A tyrosine on an exposed loop, next to an arginine and a tryptophan, marks this site on the target, a DUF4065 domain-containing protein from Enterobacterales. The binder is a helical miniprotein of 85 residues. No affinity measurements support what follows; structures and outcomes alike are predictions.

Target sequence: MYSSEQLANKFIELGISTGNLITPMQAQKLTYIAHGISLGHSGIKLLDEPVCAWRYGPVIPSLYHALKHHGSEGIHRPVPDSAFFFAPPPELEEYANNVVNLVHKTYARYSGQTLSEFTHRTGTPWQRTYAAGESIIDDQLIKDYYQRLMAKDPACIGL

Starting binder: MDKIELIKEKLREADFLSEEEKENALEQIDQYVEYLKKNNEKVPAIDIIDMLDDESEFFSGESQKKLQKFLKELKKIFEELEEEQ

Co-folded model of the target and the binder:
Amino acid sequence: MYSSEQLANKFIELGISTGNLITPMQAQKLTYIAHGISLGHSGIKLLDEPVCAWRYGPVIPSLYHALKHHGSEGIHRPVPDSAFFFAPPPELEEYANNVVNLVHKTYARYSGQTLSEFTHRTGTPWQRTYAAGESIIDDQLIKDYYQRLMAKDPACIGL
Amino acid sequence: MDKIELIKEKLREADFLSEEEKENALEQIDQYVEYLKKNNEKVPAIDIIDMLDDESEFFSGESQKKLQKFLKELKKIFEELEEEQ
Repeated sequence: MYSSEQLANKFIELGISTGNLITPMQAQKLTYIAHGISLGHSGIKLLDEPVCAWRYGPVIPSLYHALKHHGSEGIHRPVPDSAFFFAPPPELEEYANNVVNLVHKTYARYSGQTLSEFTHRTGTPWQRTYAAGESIIDDQLIKDYYQRLMAKDPACIGL
Repeated sequence: MDKIELIKEKLREADFLSEEEKENALEQIDQYVEYLKKNNEKVPAIDIIDMLDDESEFFSGESQKKLQKFLKELKKIFEELEEEQ
């Protein structure tokens, strides 16, 4: 399992390397989608943090807090750690890297608003949690949803 | 009235937002403030303004532009208040 910042930094690095910077909202939703696809495809939990059902969709609050100062602008560099020593983040294992690359290839072309719409329409894990008045989205709801999504649209797997 | 309540009151007074847009923005503020309090974080007014700017994409095109302008003006007001201690 990984922190939300470890996963998001890989998306940020891909945005930088492709010349298509991602916004804080994109980083938030791509990280959530990666966690969902991993759960649905392999039953493997990528995030070590809760996903919350906030008004505008699923949110990982620590990541939201870390990225808020960018506003709606593209992110030019990874989230810095507390030390100036730039230790390379612990390498994502090959599986996690493959999931991040797949999600970036499939979903990074969408705006943060569009990604938000994908993740909080009727029938999503967010909508069910939010309608029940609960604050934390159960990983089992996420797993079940992404299993069904991939069964209906194999292209979202990109494998 | 603390700075967070001042931001909320300014949002309630914003004629360019629909009542649904106001209610959604106020709810999101409360969710973020709850997170910060649970984690013993301070709740600076600037952080709320930055949050609303990040969330501006959920607003209709005209409301989005007016909100972004409003947030810039509000940020300047809080910076000026700090200078007039």

Binder helix 2 lies along the target's W54, R55 and Y56, while helix 3 reaches the target's M25, Y64 and K68. Every mutation is in the binder, and each mutant is compared with the template, the best design so far.

## Mutant 1: E21K

Binder E21 only grazes target Y56. What does reversing its charge do?

Predicted affinity falls, and the mutant has no reliable placement on the target. So faint a contact does not explain the loss.

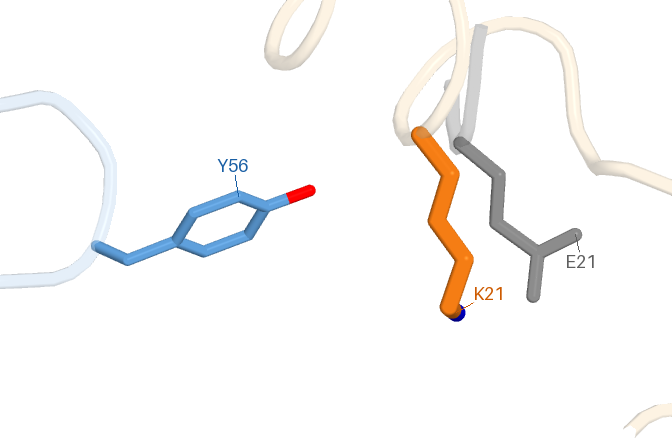
E21K overlaid on the template pose near target Y56, with the old side chain gray, the new one orange and target residues blue. The close-ups each come from a single predicted structure, whose polar contacts are dashed; the description keeps to bonds found in a majority of the models.

## Mutant 2: F58M

On helix 3, F58 rests against target M25, Y56 and S116. How does a flexible methionine compare?

Predicted affinity is about level, so the template stays. Methionine keeps all three partners and adds target Q113, suggesting that this patch does not require an aromatic ring.

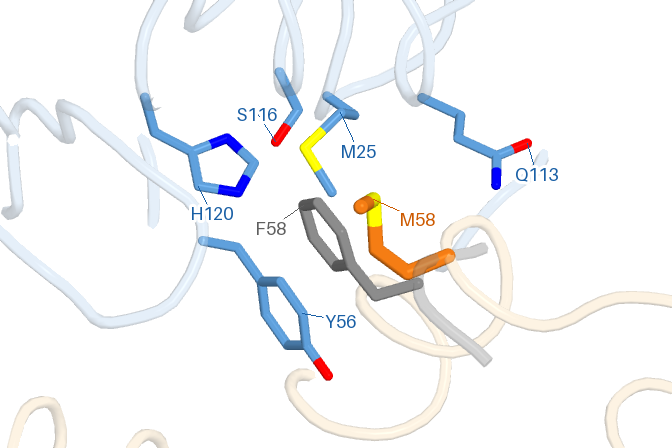
F58M among target M25, Y56, Q113, S116 and H120.

## Mutant 3: Y32F+F59I

Binder Y32 sits among target W54, Y64, H65 and K68, hydrogen-bonding to H65, while binder loop residue F59 brushes target Y56. What happens when both change?

The pair is predicted to weaken binding, and no dependable pose emerges. Phenylalanine lacks the hydroxyl for that hydrogen bond, a plausible cost, though F59I may contribute.

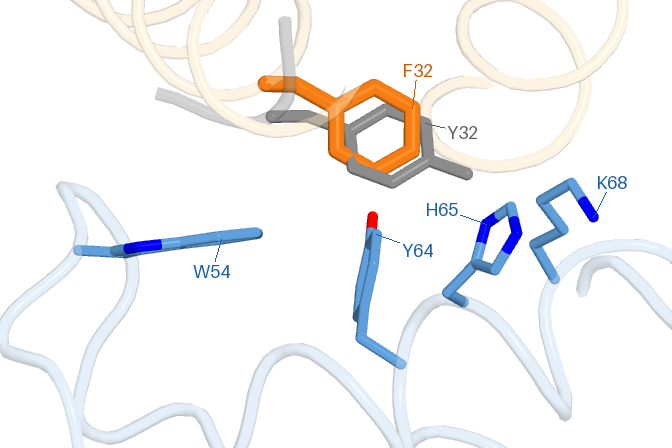
Y32F overlaid on the template pose beside target W54, Y64, H65 and K68.

## Mutant 4: Q31Y+D53L+D54N

Binder Q31 touches target W54 and hydrogen-bonds to the R55 backbone. On helix 3, D53 and D54 meet target G71, and D53 also bonds to the target's S72 backbone. How does replacing all three fare?

It is predicted to destabilize the complex, leaving the pose uncertain. Lost hydrogen bonds or the bulk of tyrosine could be responsible.

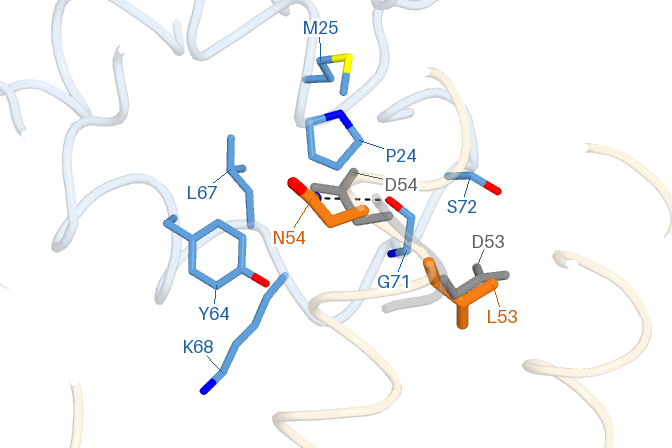
D53L+D54N near target P24, Y64, K68, G71 and S72.

## Mutant 5: F58L

What if leucine takes the place of F58 against target M25, Y56 and S116?

Predicted affinity rises, and this mutant becomes the template. L58 keeps target M25 and Y56, and its backbone hydrogen-bonds to target Q113. Binder E57 gains contact with target T23 and M25, and binder D50 with target K68. Since methionine makes little difference, leucine's compact, branched shape may be what lets helix 3 settle.

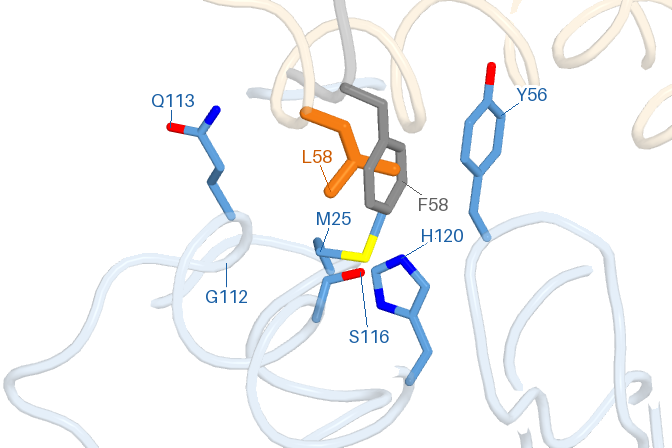
F58L among target M25, Y56, G112, Q113 and S116.

## Mutant 6: A25R+L36I

On helix 2, the A25 backbone hydrogen-bonds to target Y56, and L36 leans on target H65. What do arginine and isoleucine bring?

They bring a steep fall in predicted affinity, with no credible docking. Arginine may crowd target Y56, and beta-branched isoleucine suits a helix less well than leucine, but the effects cannot be separated.

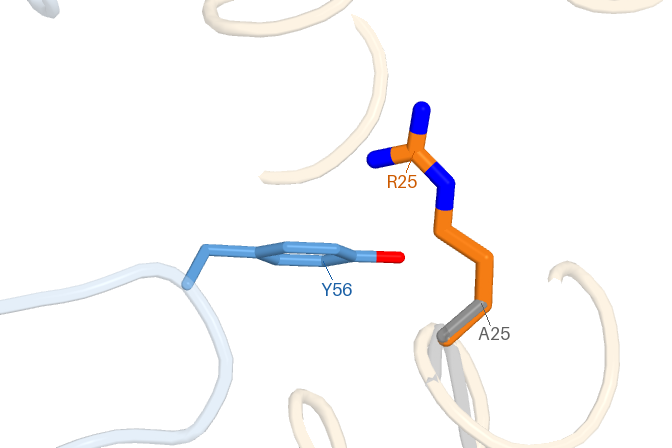
A25R overlaid on the template pose beside target Y56.

## Mutant 7: N24E+Q31S+D50Q

Binder N24 hydrogen-bonds to target R55, binder Q31 bonds to that arginine's backbone, and binder D50 lies against target K68 and H69. How do other polar residues serve?

They are predicted to weaken binding greatly, and the binder finds no convincing position. Serine may be too short to reach the backbone, or glutamate too long for its place beside the arginine.

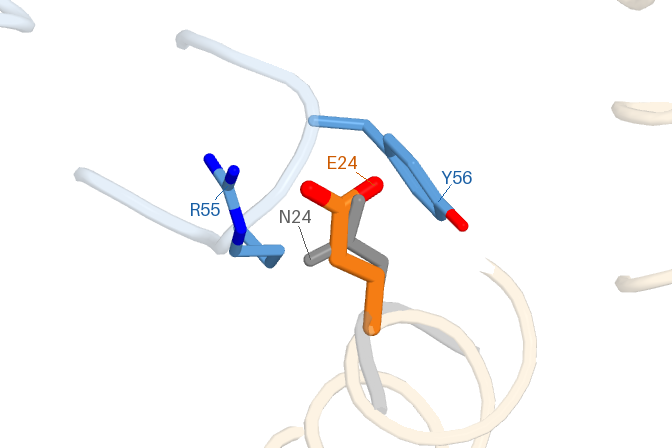
N24E overlaid on the template pose near target R55 and Y56.

## Mutant 8: M51A+E55D+E57D

On helix 3, M51 touches target Y64, E55 hydrogen-bonds to it, and E57 bonds to target T23 and the G112 backbone. What follows from shortening all three?

Predicted affinity drops sharply, with no trustworthy pose. Aspartate keeps glutamate's charge but has less reach, so broken hydrogen bonds are a possible cause, although no single mutation can be blamed.

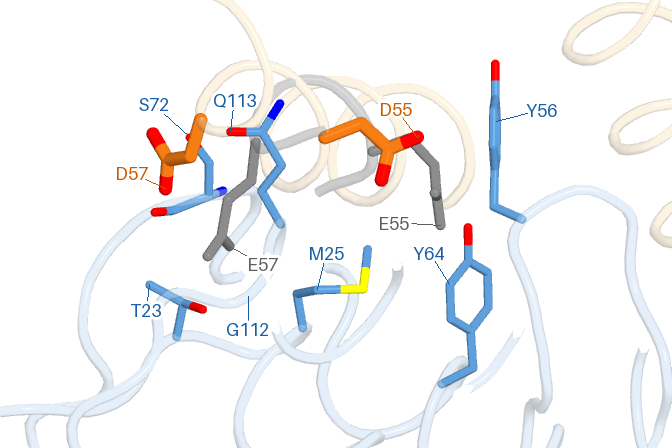
E55D+E57D overlaid on the template pose near target T23, M25, Y56, Y64 and G112.

## Mutant 9: Y35W+D53S

Binder Y35 lies against target W54, P61 and H65, and binder D53 against target G71. What comes of enlarging one and shrinking the other?

The pair is predicted to stabilize the complex and is carried forward. W35 keeps the old partners and adds target S62, while S53 only skims the target. Hydrogen bonds appear from binder D50 to target H69 and from binder D54 to the target's G71 backbone. The broader ring may cover this surface better, though the serine could share the credit.

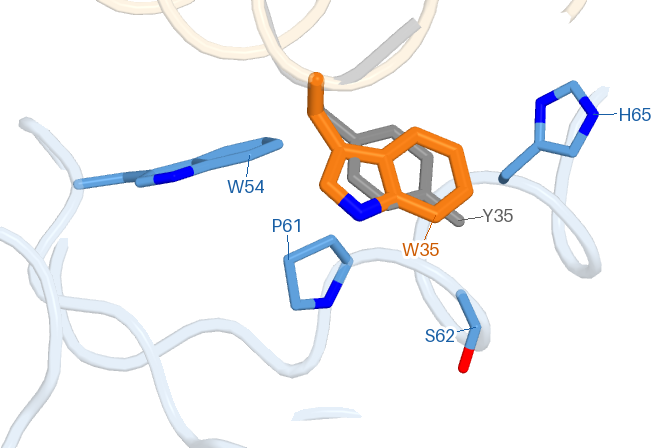
Y35W against target W54, P61, S62 and H65.

## Mutant 10: M51G+D54M+E55N

Binder M51 contacts target Y64 and K68, binder D54 meets target P24 and G71, and binder E55 touches target Y56 and bonds to Y64. How does this reworking of helix 3 fare?

It is predicted to strengthen binding greatly and becomes the template. M54 spreads across target P24, Y64, L67, K68 and G71. N55 preserves the hydrogen bond to target Y64, and the G51 backbone makes another. Methionine probably suits this largely nonpolar patch better than a carboxylate, and glycine may make room for it, but none of the three is tested alone.

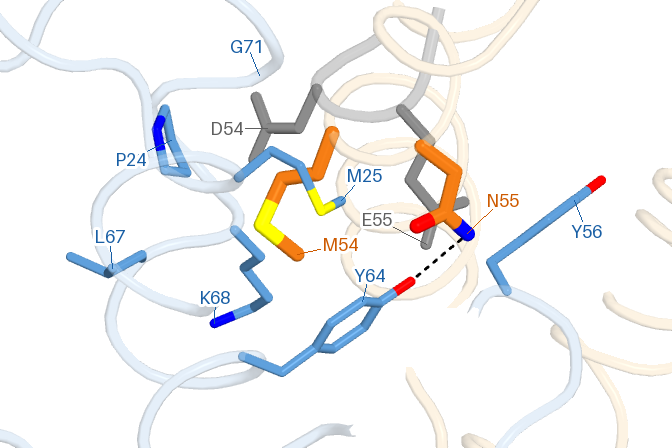
D54M+E55N among target P24, Y56, Y64, L67, K68 and G71.

## Mutant 11: N24D+P44S+Q64R

Binder N24 hydrogen-bonds to target R55, while P44 in a binder loop and Q64 on helix 4 have no lasting target contact. What is the effect of changing them together?

Predicted affinity hardly moves, and the template is kept. D24 forms a salt bridge with target R55, R64 bonds to target Q113, and S44 stays out of contact. The new polar pairings may only repay the cost of shedding water.

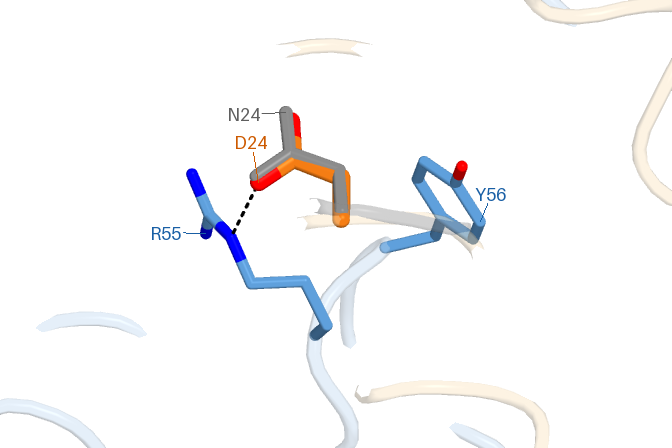
N24D beside target R55 and Y56.

## Mutant 12: L36I+D47Q

Binder L36 now only brushes target H65, while D47 on helix 3 forms a salt bridge with target K68. What happens with isoleucine and a neutral amide?

The mutations are predicted to destabilize the complex severely, and no pose is secure. Losing the salt bridge is a likely cost, but L36I also appears in mutant 6 and remains a suspect.

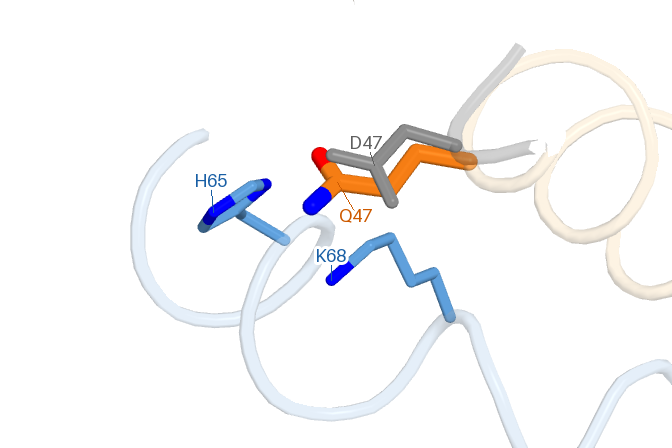
D47Q overlaid on the template pose near target H65 and K68.

## Mutant 13: E21T+Q31E+L52M

Binder E21 and L52 lightly touch target Y56 and Y64, respectively, and binder Q31 bonds to the target's R55 backbone. How does this trio compare?

Predicted affinity falls a long way, and the placement becomes unreliable. Unlike glutamine, a charged glutamate side chain cannot donate a hydrogen bond to a backbone carbonyl. That could explain why every mutant replacing Q31 does poorly, though each carries other mutations.

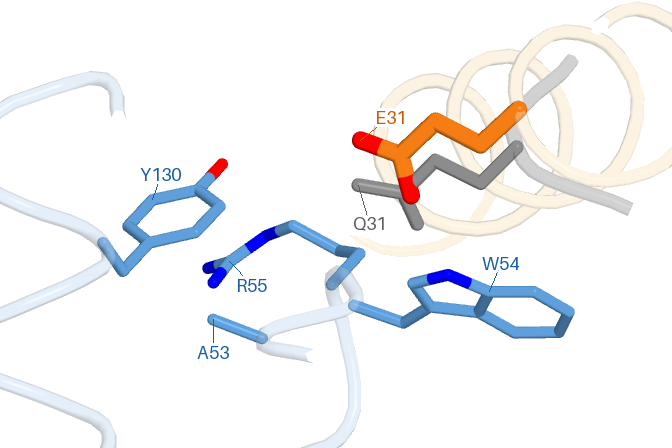
Q31E overlaid on the template pose near target A53, W54, R55 and Y130.

## Mutant 14: N24E+F59A

Binder N24 bonds to target R55, and both it and binder F59 rest on target Y56. What results from lengthening the first and trimming the second?

Binding is predicted to weaken markedly. The binder adopts a different pose, in which E24 forms a salt bridge with target R55 and bonds to target Y130, while A59 still touches target Y56. The longer acid or the missing ring may disturb the original fit by more than the new bonds can offset.

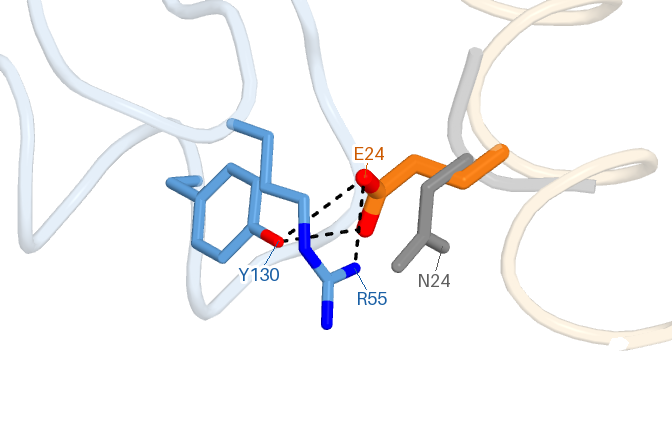
N24E near target R55 and Y130, with the template overlaid on the new pose.

## Mutant 15: N24D

What does aspartate do on its own in place of N24, which contacts target R55 and Y56?

Predicted binding is essentially unchanged, and the mutation is not retained. D24 keeps both neighbors and swaps the hydrogen bond to target R55 for a salt bridge. Set beside the two N24E mutants, this hints that length matters more than charge here.

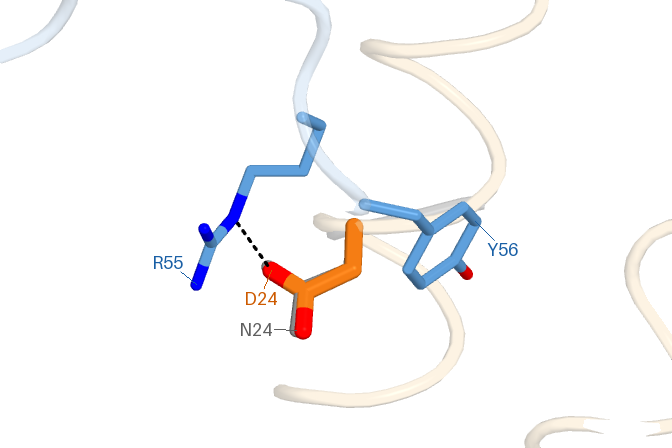
N24D next to target R55 and Y56.

## Mutant 16: Q64R

Binder Q64 has no steady partner on the target. What does arginine alone do there?

Predicted affinity holds about steady, so the template stands. R64 again hydrogen-bonds to target Q113, but fixing a flexible side chain at the rim may cost as much as it gains.

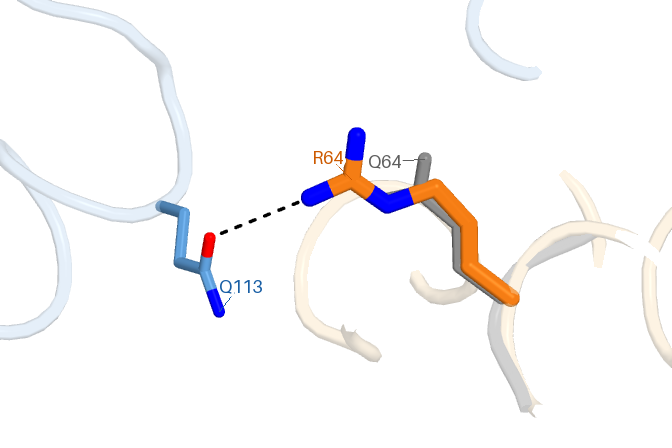
Q64R beside target Q113.

## What the target wants

The best design is mutant 10, which carries Y35W+M51G+D53S+D54M+E55N+F58L and is predicted to bind far more strongly than the starting binder.

Final sequence: MDKIELIKEKLREADFLSEEEKENALEQIDQYVEWLKKNNEKVPAIDIIDGLSMNSELFSGESQKKLQKFLKELKKIFEELEEEQ

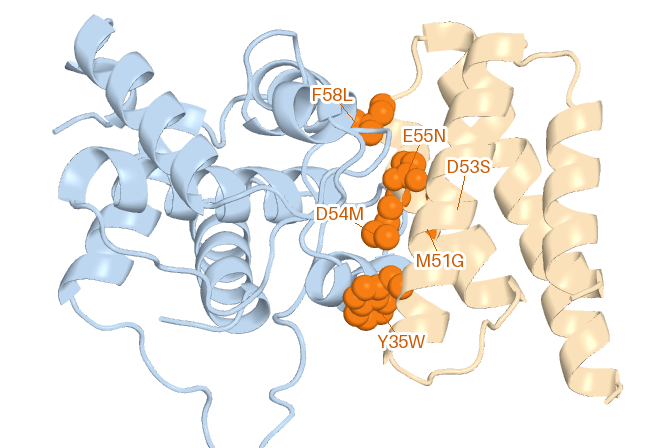
The final complex, with the target pale blue, the binder pale orange and side chains that differ from the start as orange spheres.

On binder helix 2, the predictions favor a short asparagine or aspartate at 24 and glutamine at 31 facing target R55, with tyrosine at 32 and tryptophan at 35 over target W54 and H65. Binder E27 and Q28 also engage the target's W54 to Y56 loop, but are never varied.

On helix 3, they favor leucine at 58 against target M25 and Y56, the only gain traced to a single mutation. Methionine at 54 beside target P24 and L67 is favored in combination with glycine at 51, serine at 53 and asparagine at 55. The best design also keeps binder D47 paired with target K68, binder E57 reaching target T23 and G112, and binder F59 on target Y56.

The predictions argue against lysine at binder position 21. Less certainly, because these come only in combinations, they disfavor glutamate at 24, arginine at 25, isoleucine at 36, shortened acids at 55 and 57, and replacement of binder Q31, Y32, D47 or F59. An added salt bridge or rim hydrogen bond does not by itself raise predicted affinity.